# Redesigning an antibody Fv against a PaaI family thioesterase

Target, a PaaI family thioesterase from Sphingomonadaceae: MIRLPPYGEALGIEPIRDEHSRLVLKLPFGNHVSGRPGFLHGGAIAGLLEIAGIMSLYDQLGEDDRPQVKPITVTTDFMRNGFPKMTYAAGIITRSGRRMANVESFAWQDDESKPIAASRMNLLLVRK

Starting Fv: VH: QVQLVQSGAEVKKPGSSVKVSCKASGGTSSNSEISWVRQAPGQGLEWMGGIVPSSGTTNYAQKFQGRVTITADESTSTAYMELSSLRSEDTAVYYCARARLFIFGFVFWGQGTLVTVSS VL: DIVMTQSPDSLAVSLGERATINCKSSQSLVFSGIEMNWLAWYQQKPGQPPKLLIYWASKRLSGVPDRFSGSGSGTDFTLTISSLQAEDVAVYYCQQTFDDPDTFGQGTKVEIK

The predicted pose of the binder on its target:
Amino acid sequence: MIRLPPYGEALGIEPIRDEHSRLVLKLPFGNHVSGRPGFLHGGAIAGLLEIAGIMSLYDQLGEDDRPQVKPITVTTDFMRNGFPKMTYAAGIITRSGRRMANVESFAWQDDESKPIAASRMNLLLVRK
Amino acid sequence: QVQLVQSGAEVKKPGSSVKVSCKASGGTSSNSEISWVRQAPGQGLEWMGGIVPSSGTTNYAQKFQGRVTITADESTSTAYMELSSLRSEDTAVYYCARARLFIFGFVFWGQGTLVTVSS
Amino acid sequence: DIVMTQSPDSLAVSLGERATINCKSSQSLVFSGIEMNWLAWYQQKPGQPPKLLIYWASKRLSGVPDRFSGSGSGTDFTLTISSLQAEDVAVYYCQQTFDDPDTFGQGTKVEIK
């Protein structure tokens, strides 16, 4: 029930569930996410990672807790080349408090244990 | 807790094949590679290959290409490594190993399976 | 393939003294100049599987004593045991996971002098 933001729709991101019901985002390759010839654009990877982190937070919070999420800090580390193929991302909530959450996310193509990039986020949670 | 449990020791004749199993428990992702590493007596560690269970994507070290086949059965959370045309120098302990997210080194190792190749 | 070369092959160190193990890769293990190096260090005692000590060249796995430290970047890496203990007698391996296939160094045996 977690809806993609408009930017996620523009990137062509598809949310899925893995065999453990974990939220995973798929990013199909195309010209709109191409970087240098033969490579996935770093900005597209960074966008995928941010969306994966925030959607994973909403998924953990559940339907009865939907604060407005405002990023404070987003740091992205590029670790391996991204090639013109399907890219996946997932988020991990490292801390979830009343006003703040810390979330990590990572992206991979063939092997989840060898990600192409990772992100860390400090998120402000605004609740009524 | 992730655990990797391997099949028992085997004694094989030269020219035959061996198939070692590695059963994972404790909620491992089928999207992460499980690797096979061997160690001959008194020798170092040698990466043989690995498989990503969900896609079936395999990667083999050049030395073993053509003799090793790695497969996975997602329904049983079990990976298999089969080595054919065995020689005496294939006598070794065979390990399965797996990384942990954000650590990305082999945190999880099976107990090892001794394969002895002798006439 | 990325070749990992360790030195020395064996090392004898008195109890309480520093042990230093070097590992050199045939290619840089850092992407885009970020400090994340895809280099791990393992300890292996006889009859046991290897045990991960250090990941990302310098990060100590939880539960590993602080006398173990990793350093280096790019192609040159070092594992240091600042004050060798009797239980540190083992073979130590470096490993790269930067590019397929994963590869290990040949190992360094550490002994008490």

The target site combined strands bearing Asp77, Ile92, Glu104, Phe106 and Arg120 with loops at Glu19–His20, Met79–Arg80 and Asp110–Pro115. However believable, all structures and binding effects here were computed, not measured. Numbering is sequential along each chain; antibody positions are marked heavy-chain or light-chain, and unmarked ones are the target's.

## CDR-H1, CDR-H3 and CDR-L3

Heavy-chain Ser30→Arg with light-chain Thr97→Asp left predicted affinity about the same. The arginine traded hydrogen bonds to Glu19 for packing, while the aspartate added salt bridges to Arg80 and Lys114. Gain and loss may have cancelled, and the starting Fv remained the working design.

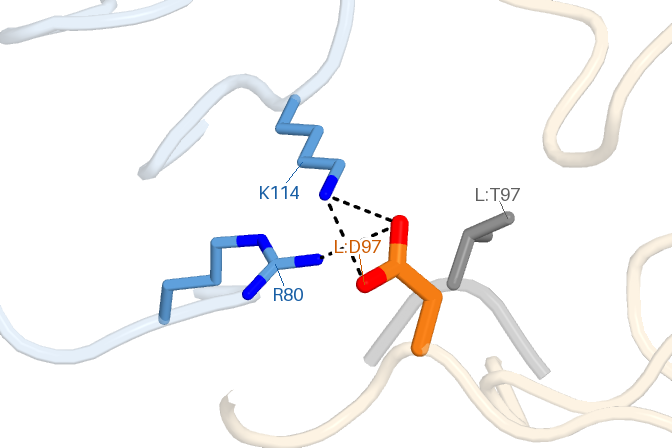
Light-chain Thr97→Asp near Arg80 and Lys114, with the old side chain gray, the new one orange and target residues blue. These views use one predicted model apiece and draw its polar contacts as dashes; a bond that most other predictions lack is treated as absent in the text.

Heavy-chain Arg100→Tyr with light-chain Thr97→Val was predicted to improve binding. Tyrosine lay against His20, where arginine had lacked a stable partner, and valine gave up a backbone hydrogen bond to Arg80. The Fv shifted, bringing heavy-chain Phe102 onto Ala90 and heavy-chain Phe104 onto Phe106. Better nonpolar packing may explain the gain, though neither substitution was tested alone. Both entered the working design.

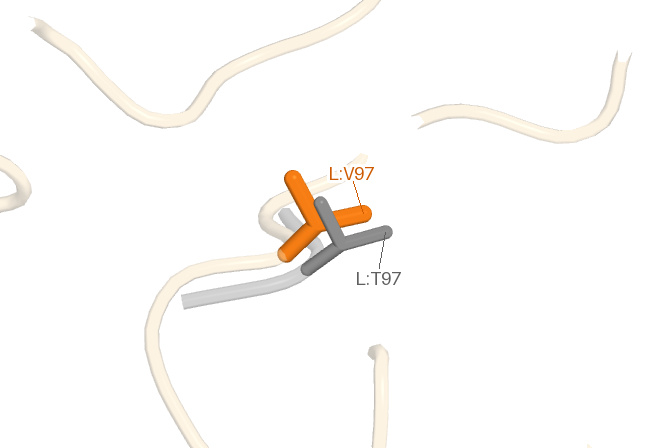
Light-chain Thr97→Val, with the earlier binder superimposed on the new pose.

## CDR-L1 and the heavy-chain loops

With light-chain Phe31→Ala, predicted affinity fell sharply. The ring had covered Asp77 and Met79, and the variant could not be placed reliably on the target. A methyl group presumably offered nothing in return for that packing.

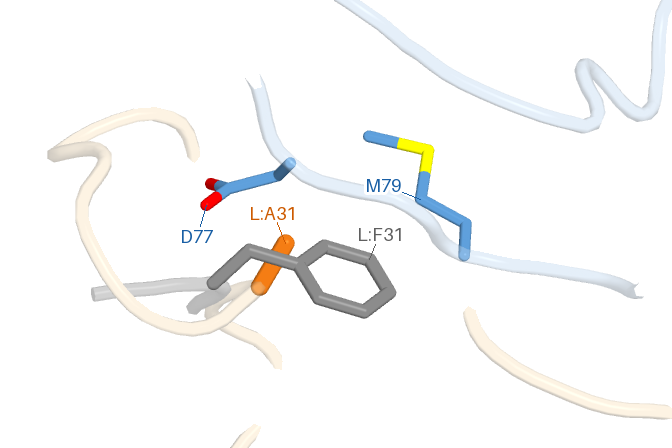
Light-chain Phe31→Ala, overlaid on the earlier pose beside Asp77 and Met79.

Heavy-chain Ser29→Arg plus heavy-chain Phe104→Met came out far behind in the prediction. Serine had hydrogen-bonded to Glu19 and Glu112, while phenylalanine had rested on Phe106, Ser113 and Pro115. No dependable complex emerged, so crowding by arginine and loss of the flat ring were only possible explanations.

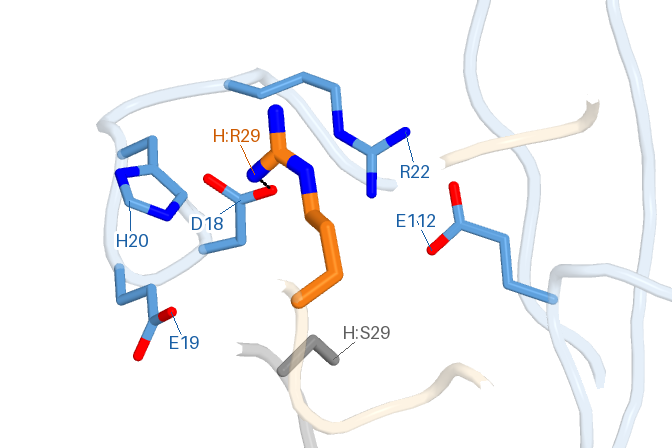
Heavy-chain Ser29→Arg among Asp18, Glu19, His20, Arg22 and Glu112.

Heavy-chain Gly27→Trp with light-chain Ile34→Val was expected to hurt. Tryptophan engaged His20, but the Fv moved and heavy-chain Tyr100 lost that same partner. Isoleucine had nestled among Thr75, Asp77 and Ala118–Arg120, whereas the shorter valine held no lasting contact. Either disturbance could have been responsible.

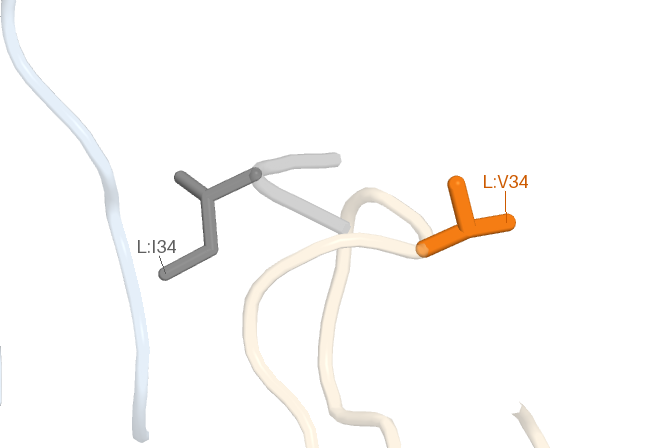
Light-chain Ile34→Val, with the earlier binder superimposed on the new pose.

The variant with heavy-chain Asn31→Asp and heavy-chain Leu101→Ile was predicted to bind much worse, and its placement was uncertain. Asparagine had paired backbone to backbone with Glu112; leucine had only grazed Arg22 and Glu112. Added negative charge beside an acidic loop, or β-branching within CDR-H3, may have been the cost.

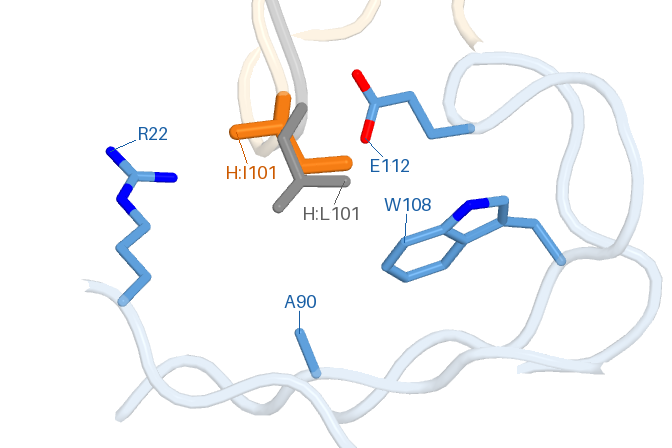
Heavy-chain Leu101→Ile, overlaid on the earlier pose near Arg22, Ala90, Trp108 and Glu112.

Heavy-chain Phe102→Pro was predicted to impair binding. Phenylalanine had spanned Ala90, Ile92 and Phe106, but proline reached only Ile92. This hydrophobic patch probably rewarded broad coverage, and proline may also have constrained the loop.

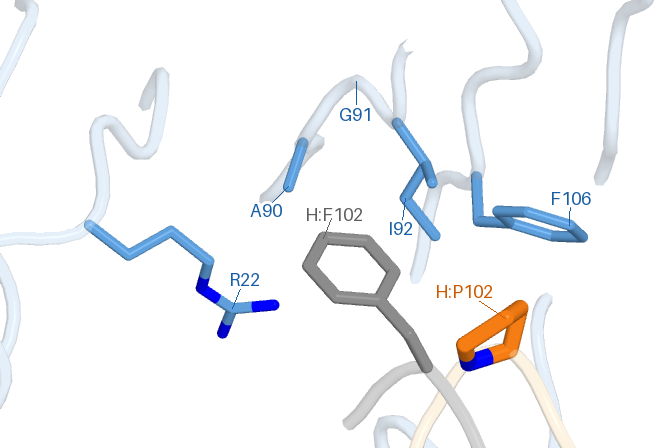
Heavy-chain Phe102→Pro facing Ala90, Ile92 and Phe106.

Predicted affinity also fell with heavy-chain Ser55→Arg. Serine had merely brushed Asp110, whereas arginine hydrogen-bonded to Tyr88 and the backbone of Gln109 and Asp110. However, the Fv shifted, and CDR-H3 lost packing against His20, Ala90 and Phe106. The new polar contacts apparently did not repay that loss.

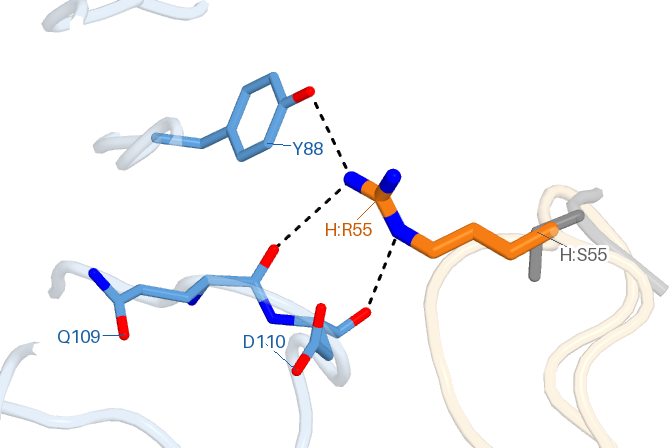
Heavy-chain Ser55→Arg near Tyr88, Gln109 and Asp110, with the earlier binder superimposed.

Heavy-chain Ser32→Asp with light-chain Phe31→Val was expected to hurt badly, and yielded no trustworthy arrangement. Serine had sat at the edge of Asp111–Ser113, where another carboxylate might be repelled. Valine also removed the ring that had covered Asp77 and Met79.

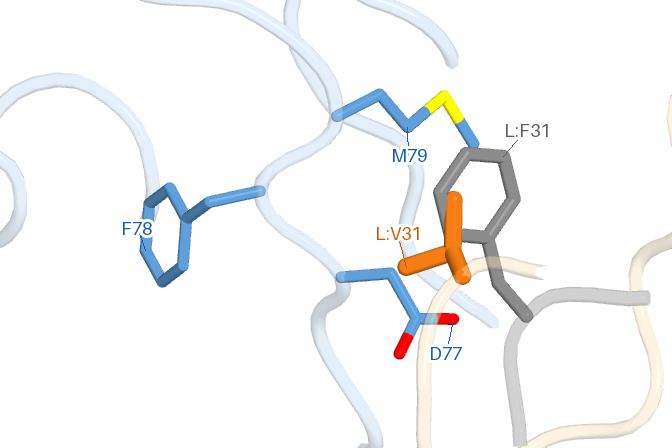
Light-chain Phe31→Val beside Asp77, Phe78 and Met79.

Combining heavy-chain Val52→Gly with heavy-chain Ser55→Arg brought a large drop in predicted affinity and left the binding mode unresolved. Valine had leaned on Asp111, next to the serine's faint contact with Asp110. Since arginine alone had cost less, glycine probably added damage through lost packing or a looser loop.

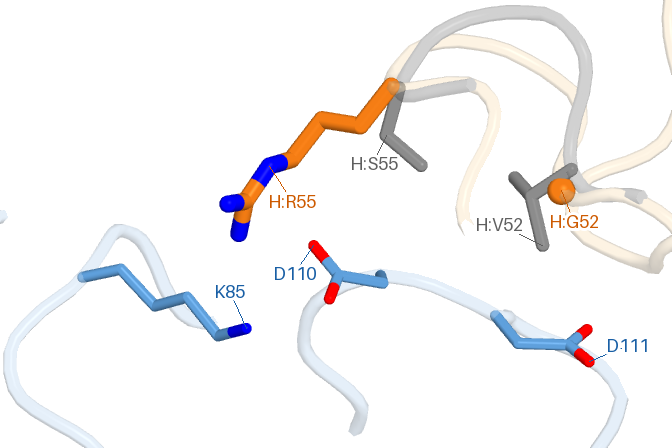
Heavy-chain Val52→Gly and heavy-chain Ser55→Arg, overlaid on the earlier pose near Lys85, Asp110 and Asp111.

## The strand face around Ile92 and Phe106

Heavy-chain Leu101→Phe with light-chain Ile34→Leu came out level in the prediction and was not kept. The light-chain leucine preserved isoleucine's contacts. The new ring went well beyond its predecessor's glancing contacts, reaching Ala90, Ile92, Phe106, Trp108 and Glu112. Meanwhile other antibody aromatics lost contact with His20, Ala90 and Phe106, suggesting that packing had mostly been redistributed.

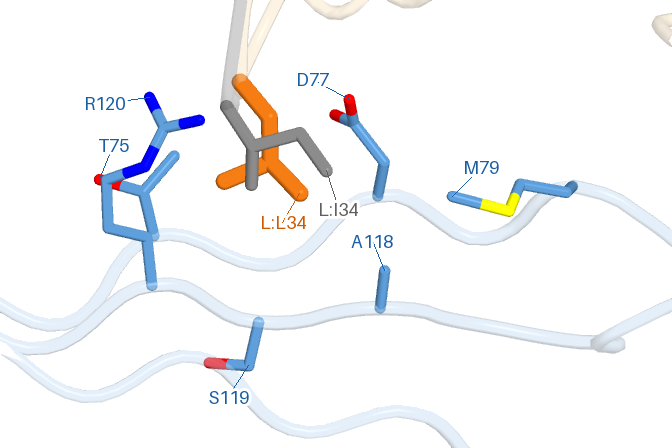
Light-chain Ile34→Leu among Thr75, Asp77, Met79 and Ala118–Arg120.

Heavy-chain Tyr100→Asp plus heavy-chain Phe102→Tyr was predicted to impair binding severely. Aspartate abandoned His20 and scarcely reached Ser113. The new tyrosine kept Ile92 and Phe106 and hydrogen-bonded to Arg22 and Glu112, but heavy-chain Phe104 came away from Phe106, Ser113 and Pro115. Again, hydrogen bonds seemed a poor exchange for aromatic packing.

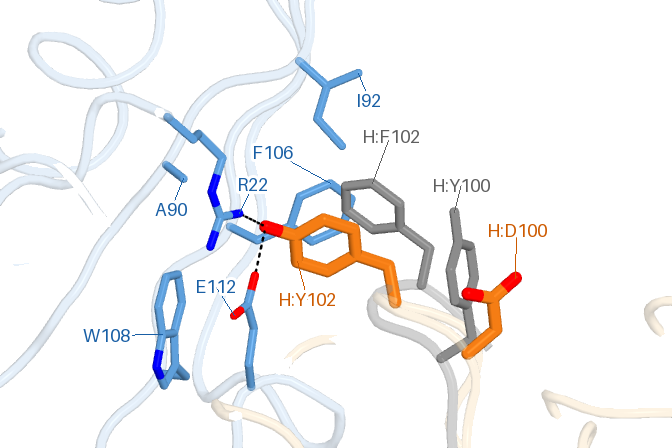
Heavy-chain Tyr100→Asp and heavy-chain Phe102→Tyr near Arg22, Ile92, Phe106 and Glu112, with the earlier binder superimposed.

Heavy-chain Phe102→Tyr with light-chain Phe31→Val came out behind in the prediction. Tyrosine lost Ala90, and valine retained Met79 but not Asp77. As the Fv moved, heavy-chain Tyr100 and heavy-chain Phe104 also shed contacts. A hydroxyl may suit the nonpolar patch poorly, although this tyrosine was never tested alone.

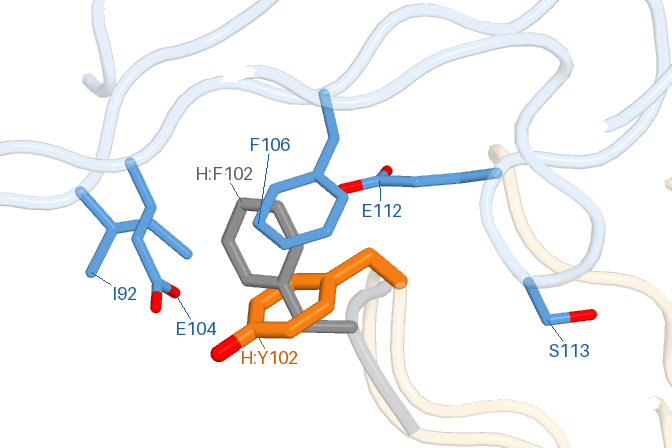
Heavy-chain Phe102→Tyr near Ile92, Glu104 and Phe106, with the earlier binder superimposed.

## Around Asp111, Asp77 and Glu104

Predicted affinity fell steeply with heavy-chain Glu33→Asp, and no convincing complex formed. Glutamate had made a backbone hydrogen bond to Asp111 despite their like charges. Aspartate kept the charge on a shorter side chain, perhaps with less freedom to turn it away.

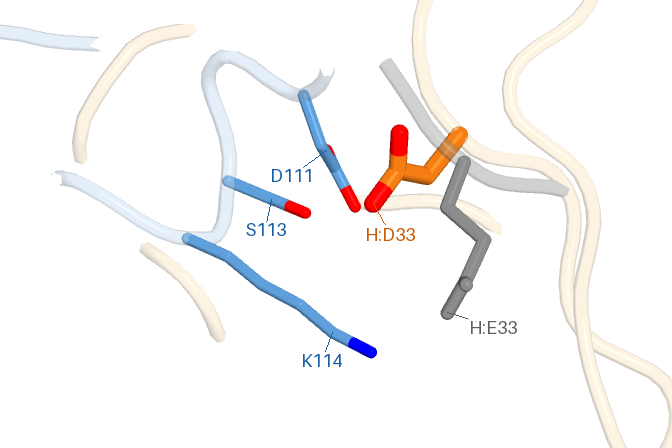
Heavy-chain Glu33→Asp, overlaid on the earlier pose beside Asp111, Ser113 and Lys114.

Heavy-chain Tyr100→Trp with light-chain Gly33→His was expected neither to help nor to hurt. Tryptophan took over the His20 packing, while histidine kept the backbone hydrogen bond to Asp77 and added side-chain contacts there. These brought no evident benefit, so the working design stayed unchanged.

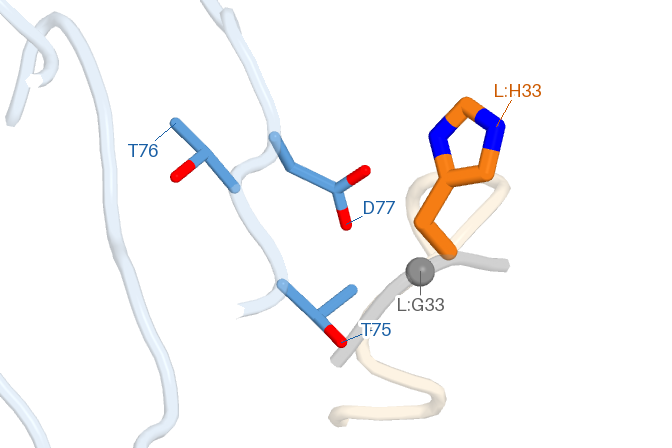
Light-chain Gly33→His beside Thr75, Thr76 and Asp77.

Light-chain Met36→Lys raised predicted affinity and joined the working design. Methionine had lain against Glu104 and Phe106; lysine instead formed a salt bridge with Glu104. Nearby, Arg120 left light-chain Ile34 and paired with light-chain Glu35. This substitution stood alone, and charge complementarity was its likeliest advantage.

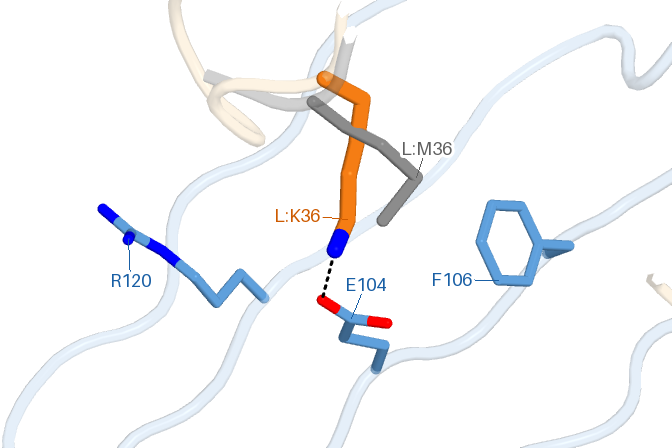
Light-chain Met36→Lys near Glu104, Phe106 and Arg120.

The variant with heavy-chain Glu33→Met and light-chain Phe31→Asp was predicted to bind better, and both substitutions were kept. Methionine preserved the backbone hydrogen bond to Asp111 while removing the like charge, a plausible benefit. Aspartate, however, gave up packing on Asp77 and Met79 and put its own charge near Asp77. The contacts did not explain why that was tolerated, and neither substitution could be credited separately.

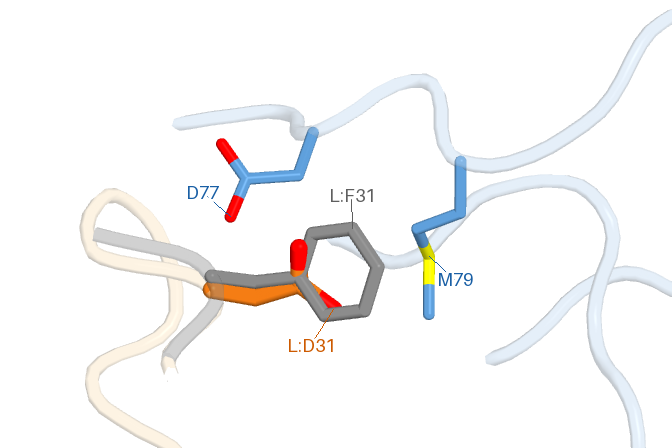
Light-chain Phe31→Asp beside Asp77 and Met79.

## The whole interface

The best design carried heavy-chain Glu33→Met and Arg100→Tyr, together with light-chain Phe31→Asp, Met36→Lys and Thr97→Val. It was predicted to bind far better than the starting Fv, with a confidently modelled interface.

Final Fv: VH: QVQLVQSGAEVKKPGSSVKVSCKASGGTSSNSMISWVRQAPGQGLEWMGGIVPSSGTTNYAQKFQGRVTITADESTSTAYMELSSLRSEDTAVYYCARAYLFIFGFVFWGQGTLVTVSS VL: DIVMTQSPDSLAVSLGERATINCKSSQSLVDSGIEKNWLAWYQQKPGQPPKLLIYWASKRLSGVPDRFSGSGSGTDFTLTISSLQAEDVAVYYCQQVFDDPDTFGQGTKVEIK

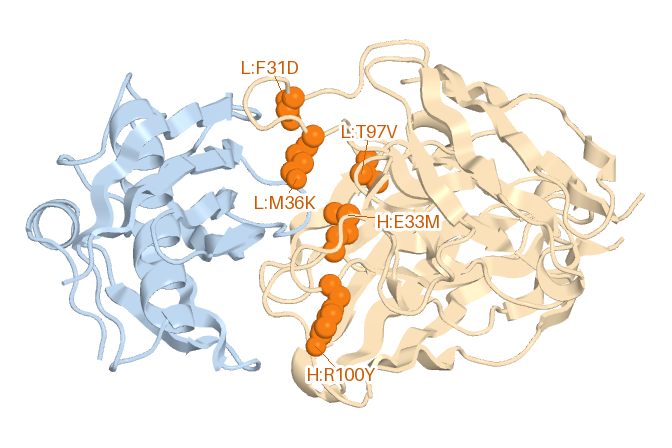
The final complex, with the target pale blue, the binder pale orange and side chains that differ from the start as orange spheres.

The predictions favored an aromatic CDR-H3: tyrosine or possibly tryptophan at heavy-chain position 100 against His20, heavy-chain Phe102 across Ala90, Ile92 and Phe106, and heavy-chain Phe104 on Phe106, Ser113 and Pro115. On the strands, they favored light-chain Lys36 opposite Glu104, and apparently isoleucine or leucine at light-chain position 34. Beside Asp111, the preferred design kept heavy-chain Val52 and an uncharged heavy-chain Met33. Light-chain Asp100 and light-chain Asp102 formed salt bridges with Lys114 in both the starting and final complexes, but were never varied.

The predictions argued against aspartate at heavy-chain positions 31–33 facing the acidic loop, though only position 33 was tested alone. They also disfavored arginine at heavy-chain position 55 and, more broadly, polar contacts gained at the expense of CDR-H3 packing. Light-chain position 31 gave no simple rule: alanine was strongly disfavored and both valine variants fell behind, yet the best design had no ring there.